Researcher: The target is RsmD, a 16S rRNA (guanine(966)-N(2))-methyltransferase from Candidatus Pelagibacteraceae.

Its sequence is: MRIISGIKKGKKILLPDASITRPLKDNVKENIFNILTHNKQFKIIFENINVIDFFSGSGSFGIECLSRNAKKAYFVENNTKTQNTLYRNLSNNFPKEKYEISKKDFFKLDKTGLVQNYNPKLIFFDPPYAIKNFDEIYKFINSLNNIKDLILVLHIEKKRHIYFDNFKFNLEKIYGISKIIFLKN

The starting design, a 70-residue minibinder, is: QSLEDMTAEELEREAERLDEELEPLVRAIRAAGGNTPATRRRKRRYRRTMIILVKVEDEQIDQAERAAQQ

Backbone model:
């Protein structure tokens, strides 16, 4: 796993134990960032934005944003071994003012307060395929539909028939067994 | 019947049934492109069906975890 573009292009990202955390595959990440770079409705200027990486794992998504000159990235990961890998990846590549790590469970975190205070322009959701309470992730994503120009990116298994009915722009892409949903109002 | 009383085979069949209901609902909602009364009814049915499927999947996970602990 490596950084695709930006000031840290080509740097290796350490992977957590695959028995604990499923990594975001390089081809899936590449295709996500192609959309975020080129798609007329979802392209973004990474410079000076804040990013949130929910279920961050090794931090591959948020780290890619930082390499592309995002201002700051907030990582949420509650597995202790995965957190150690995440911290090593971040500290090896960026000064600590560029990132924050929450060790809290996504379902117990004050997510609404976090989004309001952090004012992100991009949020990534990469829950494990077999996560419980997915309906709460769905509900939280829908609750963000009132924030104009916020881009939400959700990674799920392609067999899931998930549709977010409250967003003006809704793009779905399939890459192998992965489904990526892009949302914006 | 409560989900916790269902067998693993019953849960799998129910999950497949719900997933088969979701696919045409999503397709119809996308095709309509608007917010008509018919589309709003389909969206509500979609949300209810999706939530039920999530609860079936949660019980499948709970059963697998209980089996692994025994």
């Amino acid at each position: 796993m490596r950084i695709i573009s930006g000031i840290k292009k080509g740097k290796k990202i350490l992977l957590p134990d695959a028995s604990i955390t499923r990594p975001l595959k390089d081809n899936v990440k590449e295709n996500i960032f192609n959309i975020l770079t080129h798609n007329k409705q979802f392209k973004i200027i990474f410079e000076n934005i804040n990013v949130i990486d929910f279920f961050s794992g090794s931090g591959s998504f948020g780290i890619e944003c930082l390499s592309r000159n995002a201002k700051k990235a907030y990582f949420v990961e509650n597995n202790t071994k995965t957190q150690n890998t995440l911290y090593r990846n971040l500290s090896n590549n960026f000064p600590k003012e560029k990132y924050e790590i929450s060790k809290k469970d996504f379902f117990k975190l004050d997510k609404t307060g976090l989004v309001q205070n952090y004012n992100p322009k991009l949020i990534f959701f990469d829950p494990p395929y077999a996560i419980k309470n997915f309906d709460e992730i769905y509900k939280f994503i829908n609750s963000l539909n009132n924030i104009k120009d916020l881009i939400l990116v959700l990674h799920i298994e392609k067999k899931r028939h998930i549709y977010f009915d409250n967003f003006k722009f809704n793009l779905e892409k399939i890459y192998g067994i992965s489904k990526i949903i892009f949302l914006k109002n | 019947q409560s989900l916790e009383d269902m067998t693993a085979e019953e849960l799998e069949r129910e999950a497949e049934r719900l997933d088969e209901e979701l696919e045409p609902l999503v397709r119809a909602i996308r095709a309509a492109g608007g917010n008509t009364p018919a589309t709003r009814r389909r969206k509500r049915r979609y949300r209810r069906t999706m939530i039920i499927l999530v609860k079936v999947e949660d019980e499948q996970i709970d059963q697998a975890e209980r089996a692994a602990q025994q």

Where does it sit?

Modeller: Two binder helices cover the target's loop residues A130 to N133, K159 to Y163 and D165, along with helical F134, D135 and Y138, and E172 on a strand. All structures and binding effects here come from computation, not measurement.

Researcher: The first trial is I61V, in the binder's second helix. Does it hold the target more tightly?

Modeller: Seemingly not; its predicted grip loosens sharply. Isoleucine rests against the target's A130 and K132, whereas the valine variant has no reliable pose. Valine is one carbon shorter and may not reach that loop.

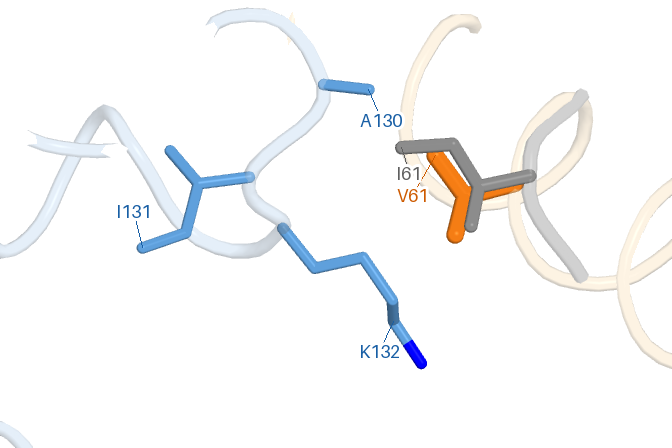
I61V overlaid on the earlier pose beside target A130, I131 and K132, with the old side chain gray, the new one orange and target residues blue. Only one of the repeated predictions is pictured each time, with dashes for its possible hydrogen bonds; the discussion ignores those that don't recur across predictions.

Researcher: How does D58N, on the same helix, affect the bound state?

Modeller: It is predicted to stabilise it. Aspartate touches the target's K132 and hydrogen-bonds to the N133 backbone, but lies near negatively charged D135. Asparagine keeps those contacts and adds a hydrogen bond to N133 itself, while probably relieving repulsion. Contacts elsewhere shift too. This becomes the running best.

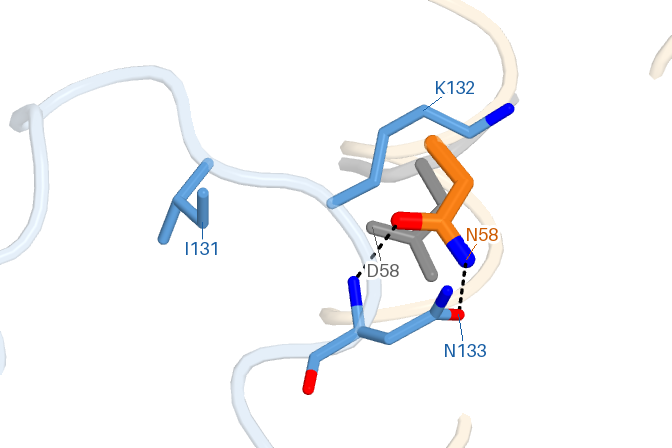
D58N with target I131, K132 and N133.

Researcher: Is I29M, in the first helix, good or bad for binding?

Modeller: Neither, really; predicted binding holds steady. Both side chains lie against the target's Y163, so either hydrophobic shape seems to serve, although binder R30 loses a hydrogen bond to the target's I162 backbone. I29 stays.

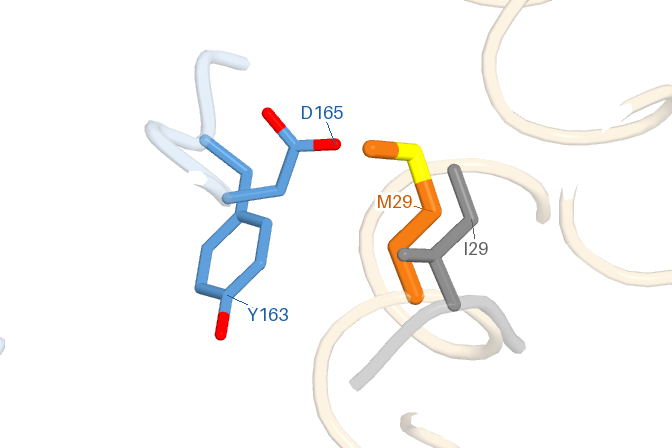
I29M with target Y163 and D165.

Researcher: Does I61K tighten the hold?

Modeller: Apparently not; the modelled hold is far weaker. In the running best, isoleucine nestles against the target's A130, I131 and K132. Lysine gives no dependable pose, perhaps because it trades branched hydrophobic bulk for a positive charge beside K132.

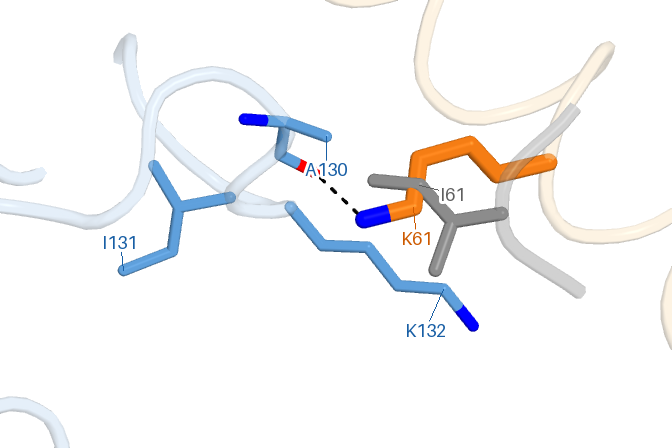
I61K with target A130, I131 and K132.

Researcher: What does N58A do to the complex?

Modeller: It destabilises it, by prediction. Alanine still touches the target's K132 but cannot make asparagine's hydrogen bonds to N133. That suggests the amide contributes more than the absence of a charge, and N58 stays.

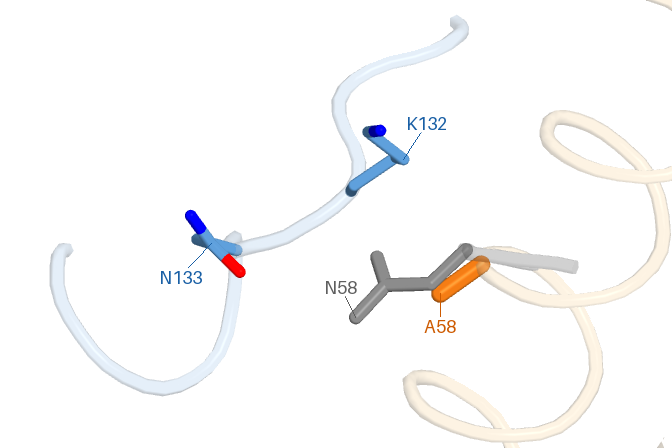
N58A with target K132 and N133.

Researcher: Is R30K, in the first helix, a good or bad idea?

Modeller: Good, as computed affinity rises. Lysine keeps arginine's salt bridge to the target's E172 but gives up the hydrogen bond to the I162 backbone, so the contacts don't explain the gain. It joins D58N in the running best.

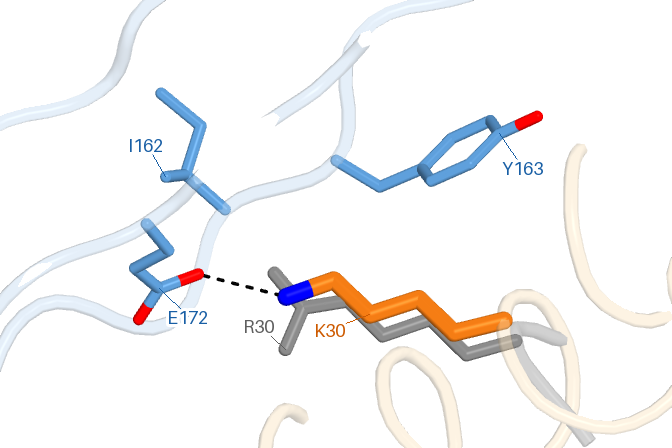
R30K with target I162, Y163 and E172.

Researcher: Does N58W grip more tightly?

Modeller: Seemingly not; the predicted grip slackens greatly, leaving no credible pose. Tryptophan is probably too bulky beside the target's K132, and poorly shaped to reproduce the amide's hydrogen bonds to N133.

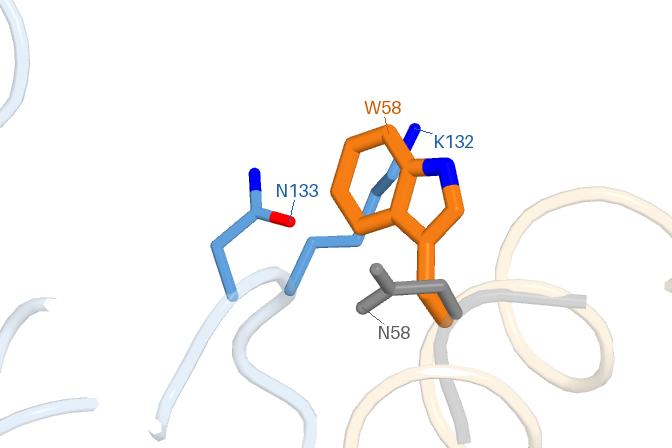
N58W overlaid on the earlier pose, with target K132 and N133.

Researcher: How would you characterise the impact of I61H?

Modeller: The modelled bound state is destabilised. Histidine keeps contact with the target's K132 but loses A130 and I131. A flat, polar ring seems to fit this loop less well than isoleucine, which stays.

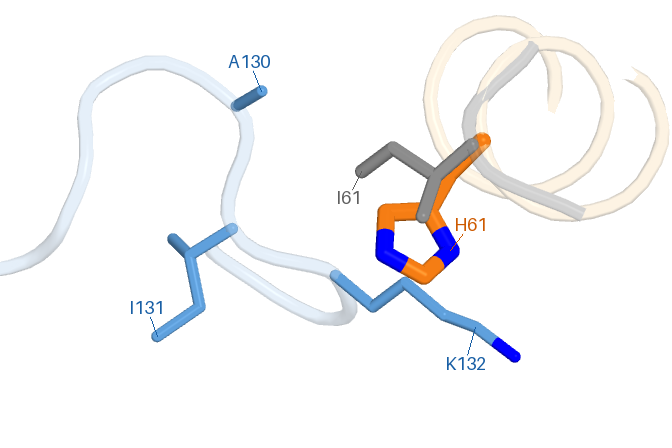
I61H with target A130, I131 and K132.

Researcher: Does D19Y, in the first helix, help or hurt?

Modeller: It helps; expected affinity goes up. Aspartate only grazes the target's H161, while tyrosine lies against K159 and R160. The long side chains of these basic residues plausibly give the ring a surface to cover. The running best takes on Y19.

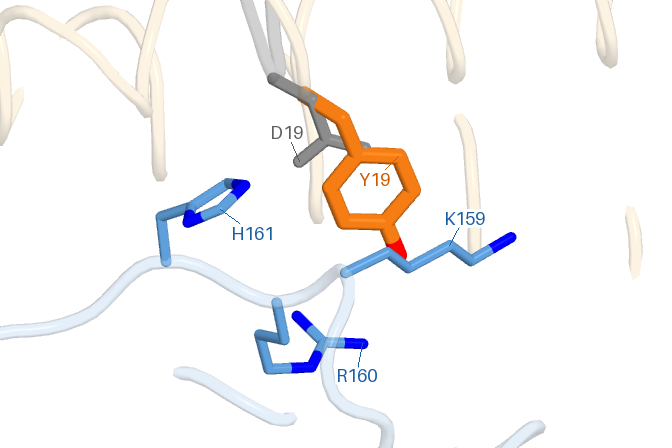
D19Y with target K159, R160 and H161.

Researcher: Does M50L, in the second helix, hold on better?

Modeller: Apparently not; predicted binding falls steeply. Methionine sits against the target's F134 and Y138, and with leucine no pose is trustworthy. Both are hydrophobic, so shape is the likely issue: a slender, flexible chain may settle against these rings where a branched one cannot.

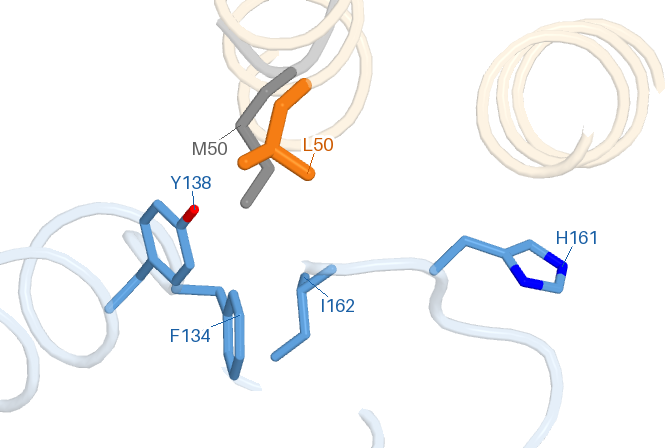
M50L overlaid on the earlier pose, with target F134, Y138, H161 and I162.

Researcher: What is the effect of D62G, further along that helix?

Modeller: The computed complex is strongly destabilised, and its arrangement becomes uncertain. Aspartate forms a salt bridge with the target's K132. Glycine removes that side chain and also tends to weaken helices, so either could be responsible.

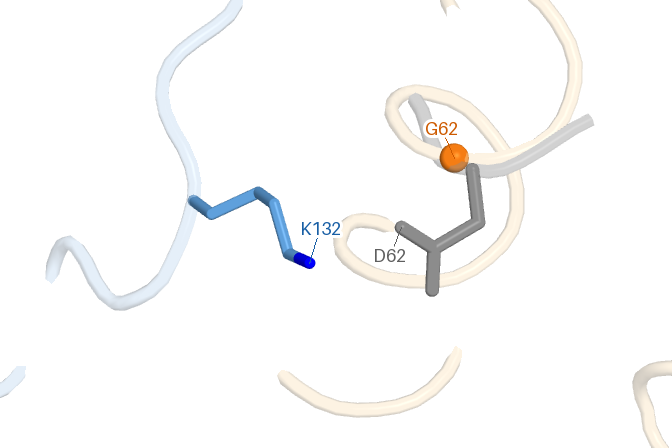
D62G overlaid on the earlier pose, with target K132.

Researcher: Is K30E good or bad for binding?

Modeller: Bad; predicted binding drops a long way, with no convincing pose. In the running best, lysine leans on the target's Y163 and pairs with E172. Glutamate would put like charges together, probably turning attraction into repulsion.

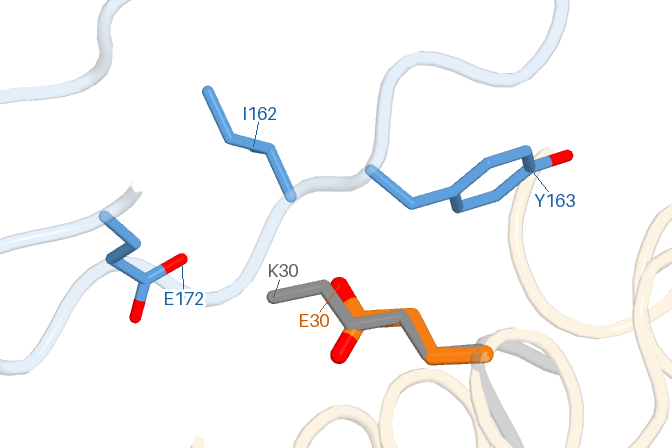
K30E overlaid on the earlier pose, with target I162, Y163 and E172.

Researcher: Does K30F give a firmer hold?

Modeller: Seemingly not; the modelled hold is much looser, again without a reliable pose. Phenylalanine could in principle pack against the target's Y163, but cannot pair with E172. Taken with arginine, lysine and glutamate, this points to a need for positive charge, so K30 stays.

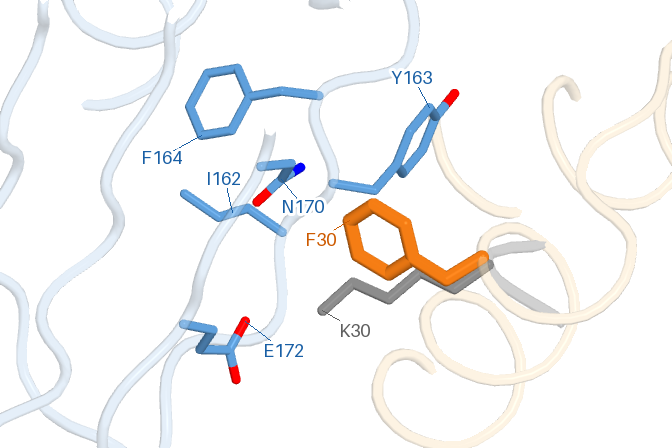
K30F overlaid on the earlier pose, with target I162, Y163, F164, N170 and E172.

Researcher: How does the bound state respond to E23N, in the first helix?

Modeller: It is heavily destabilised in the prediction. Glutamate rests on the target's H161, while the asparagine variant cannot be placed with confidence. Asparagine is shorter and less suited to helices, though that contact alone hardly explains so large a loss.

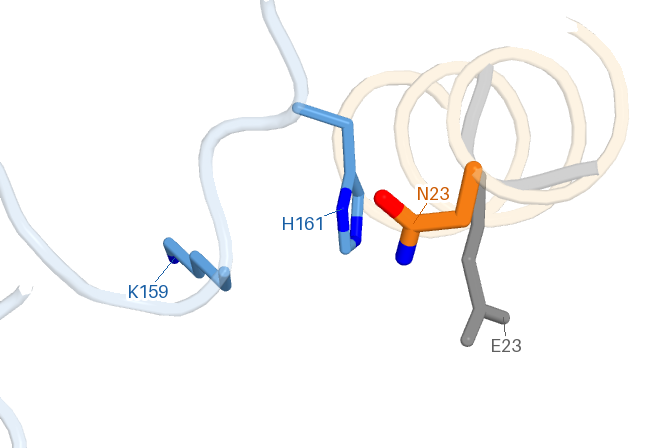
E23N overlaid on the earlier pose, with target K159 and H161.

Researcher: Is Y46W, in the second helix, a good or bad idea?

Modeller: Good; affinity is predicted to rise. Tryptophan keeps tyrosine's packing against the target's Y138, I162 and Y163, and adds a hydrogen bond to the H161 backbone. Its larger ring, with an NH donor, seems to suit this hydrophobic patch. Elsewhere, binder E16 gains a salt bridge to the target's K159, and binder Y19 loses touch with R160. The mutation enters the running best.

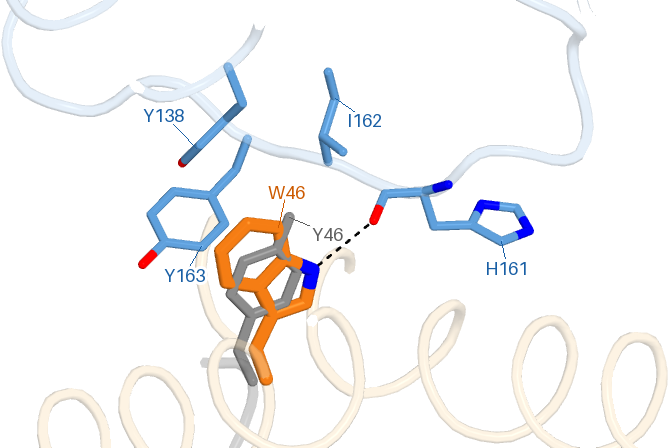
Y46W with target Y138, H161, I162 and Y163.

Researcher: Does K43L, on the same helix, cling more tightly?

Modeller: Apparently not; its predicted grip loosens. Leucine keeps lysine's contact with the target's Y163 but loses the salt bridge to D165, and binder E16 loses its pairing with K159. Binder N35 picks up hydrogen bonds to Y163 and D165, seemingly too little to compensate. K43 stays.

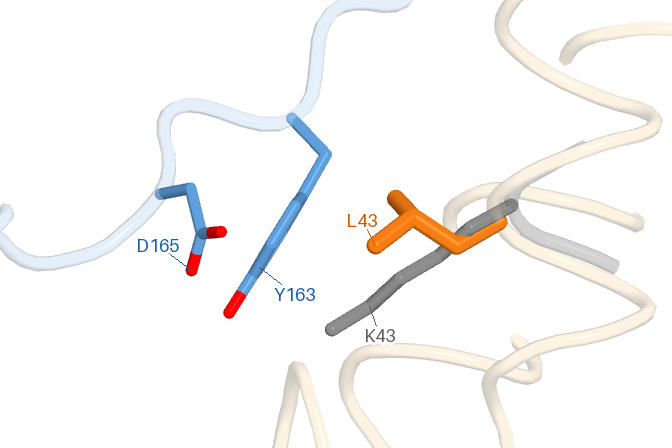
K43L with target Y163 and D165.

Researcher: Which design is best overall?

Modeller: The one carrying D19Y/R30K/Y46W/D58N, which has a confidently modelled interface and is predicted to bind far better than the start.

Its sequence is: QSLEDMTAEELEREAERLYEELEPLVRAIKAAGGNTPATRRRKRRWRRTMIILVKVENEQIDQAERAAQQ

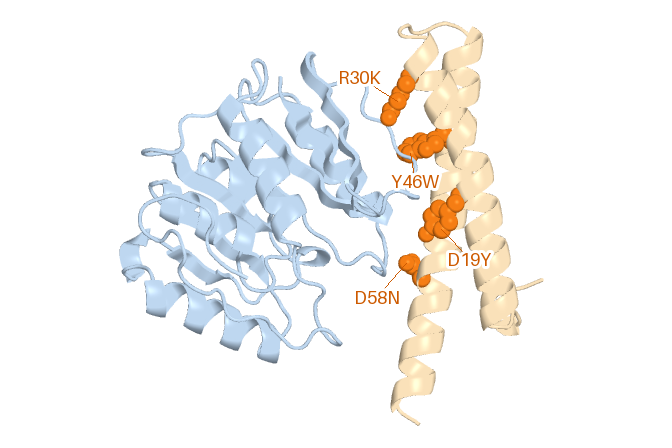
The final complex, with the target pale blue, the binder pale orange and side chains that differ from the start as orange spheres.

Researcher: So what does this target want from a binder?

Modeller: The predictions favor a hydrophobic centre with well-matched shapes. That means tryptophan at binder position 46 against the target's Y138, I162 and Y163, methionine at 50 beside Y138, and isoleucine at 61 on the A130 to K132 loop. Position 29 accepts isoleucine or methionine against Y163, and tyrosine at 19 covers K159.

Around that centre, they favor complementary polar groups: binder K30 and K43 facing the target's E172 and D165, binder D62 facing K132, binder E23 resting on H161, and a neutral amide at 58 hydrogen-bonding to N133.

They disfavor removing or reversing those charges, and putting aspartate, alanine or tryptophan at 58. Valine, lysine and histidine all fare worse at 61, as does leucine at 50, so even a conservative hydrophobic swap can be costly on this surface.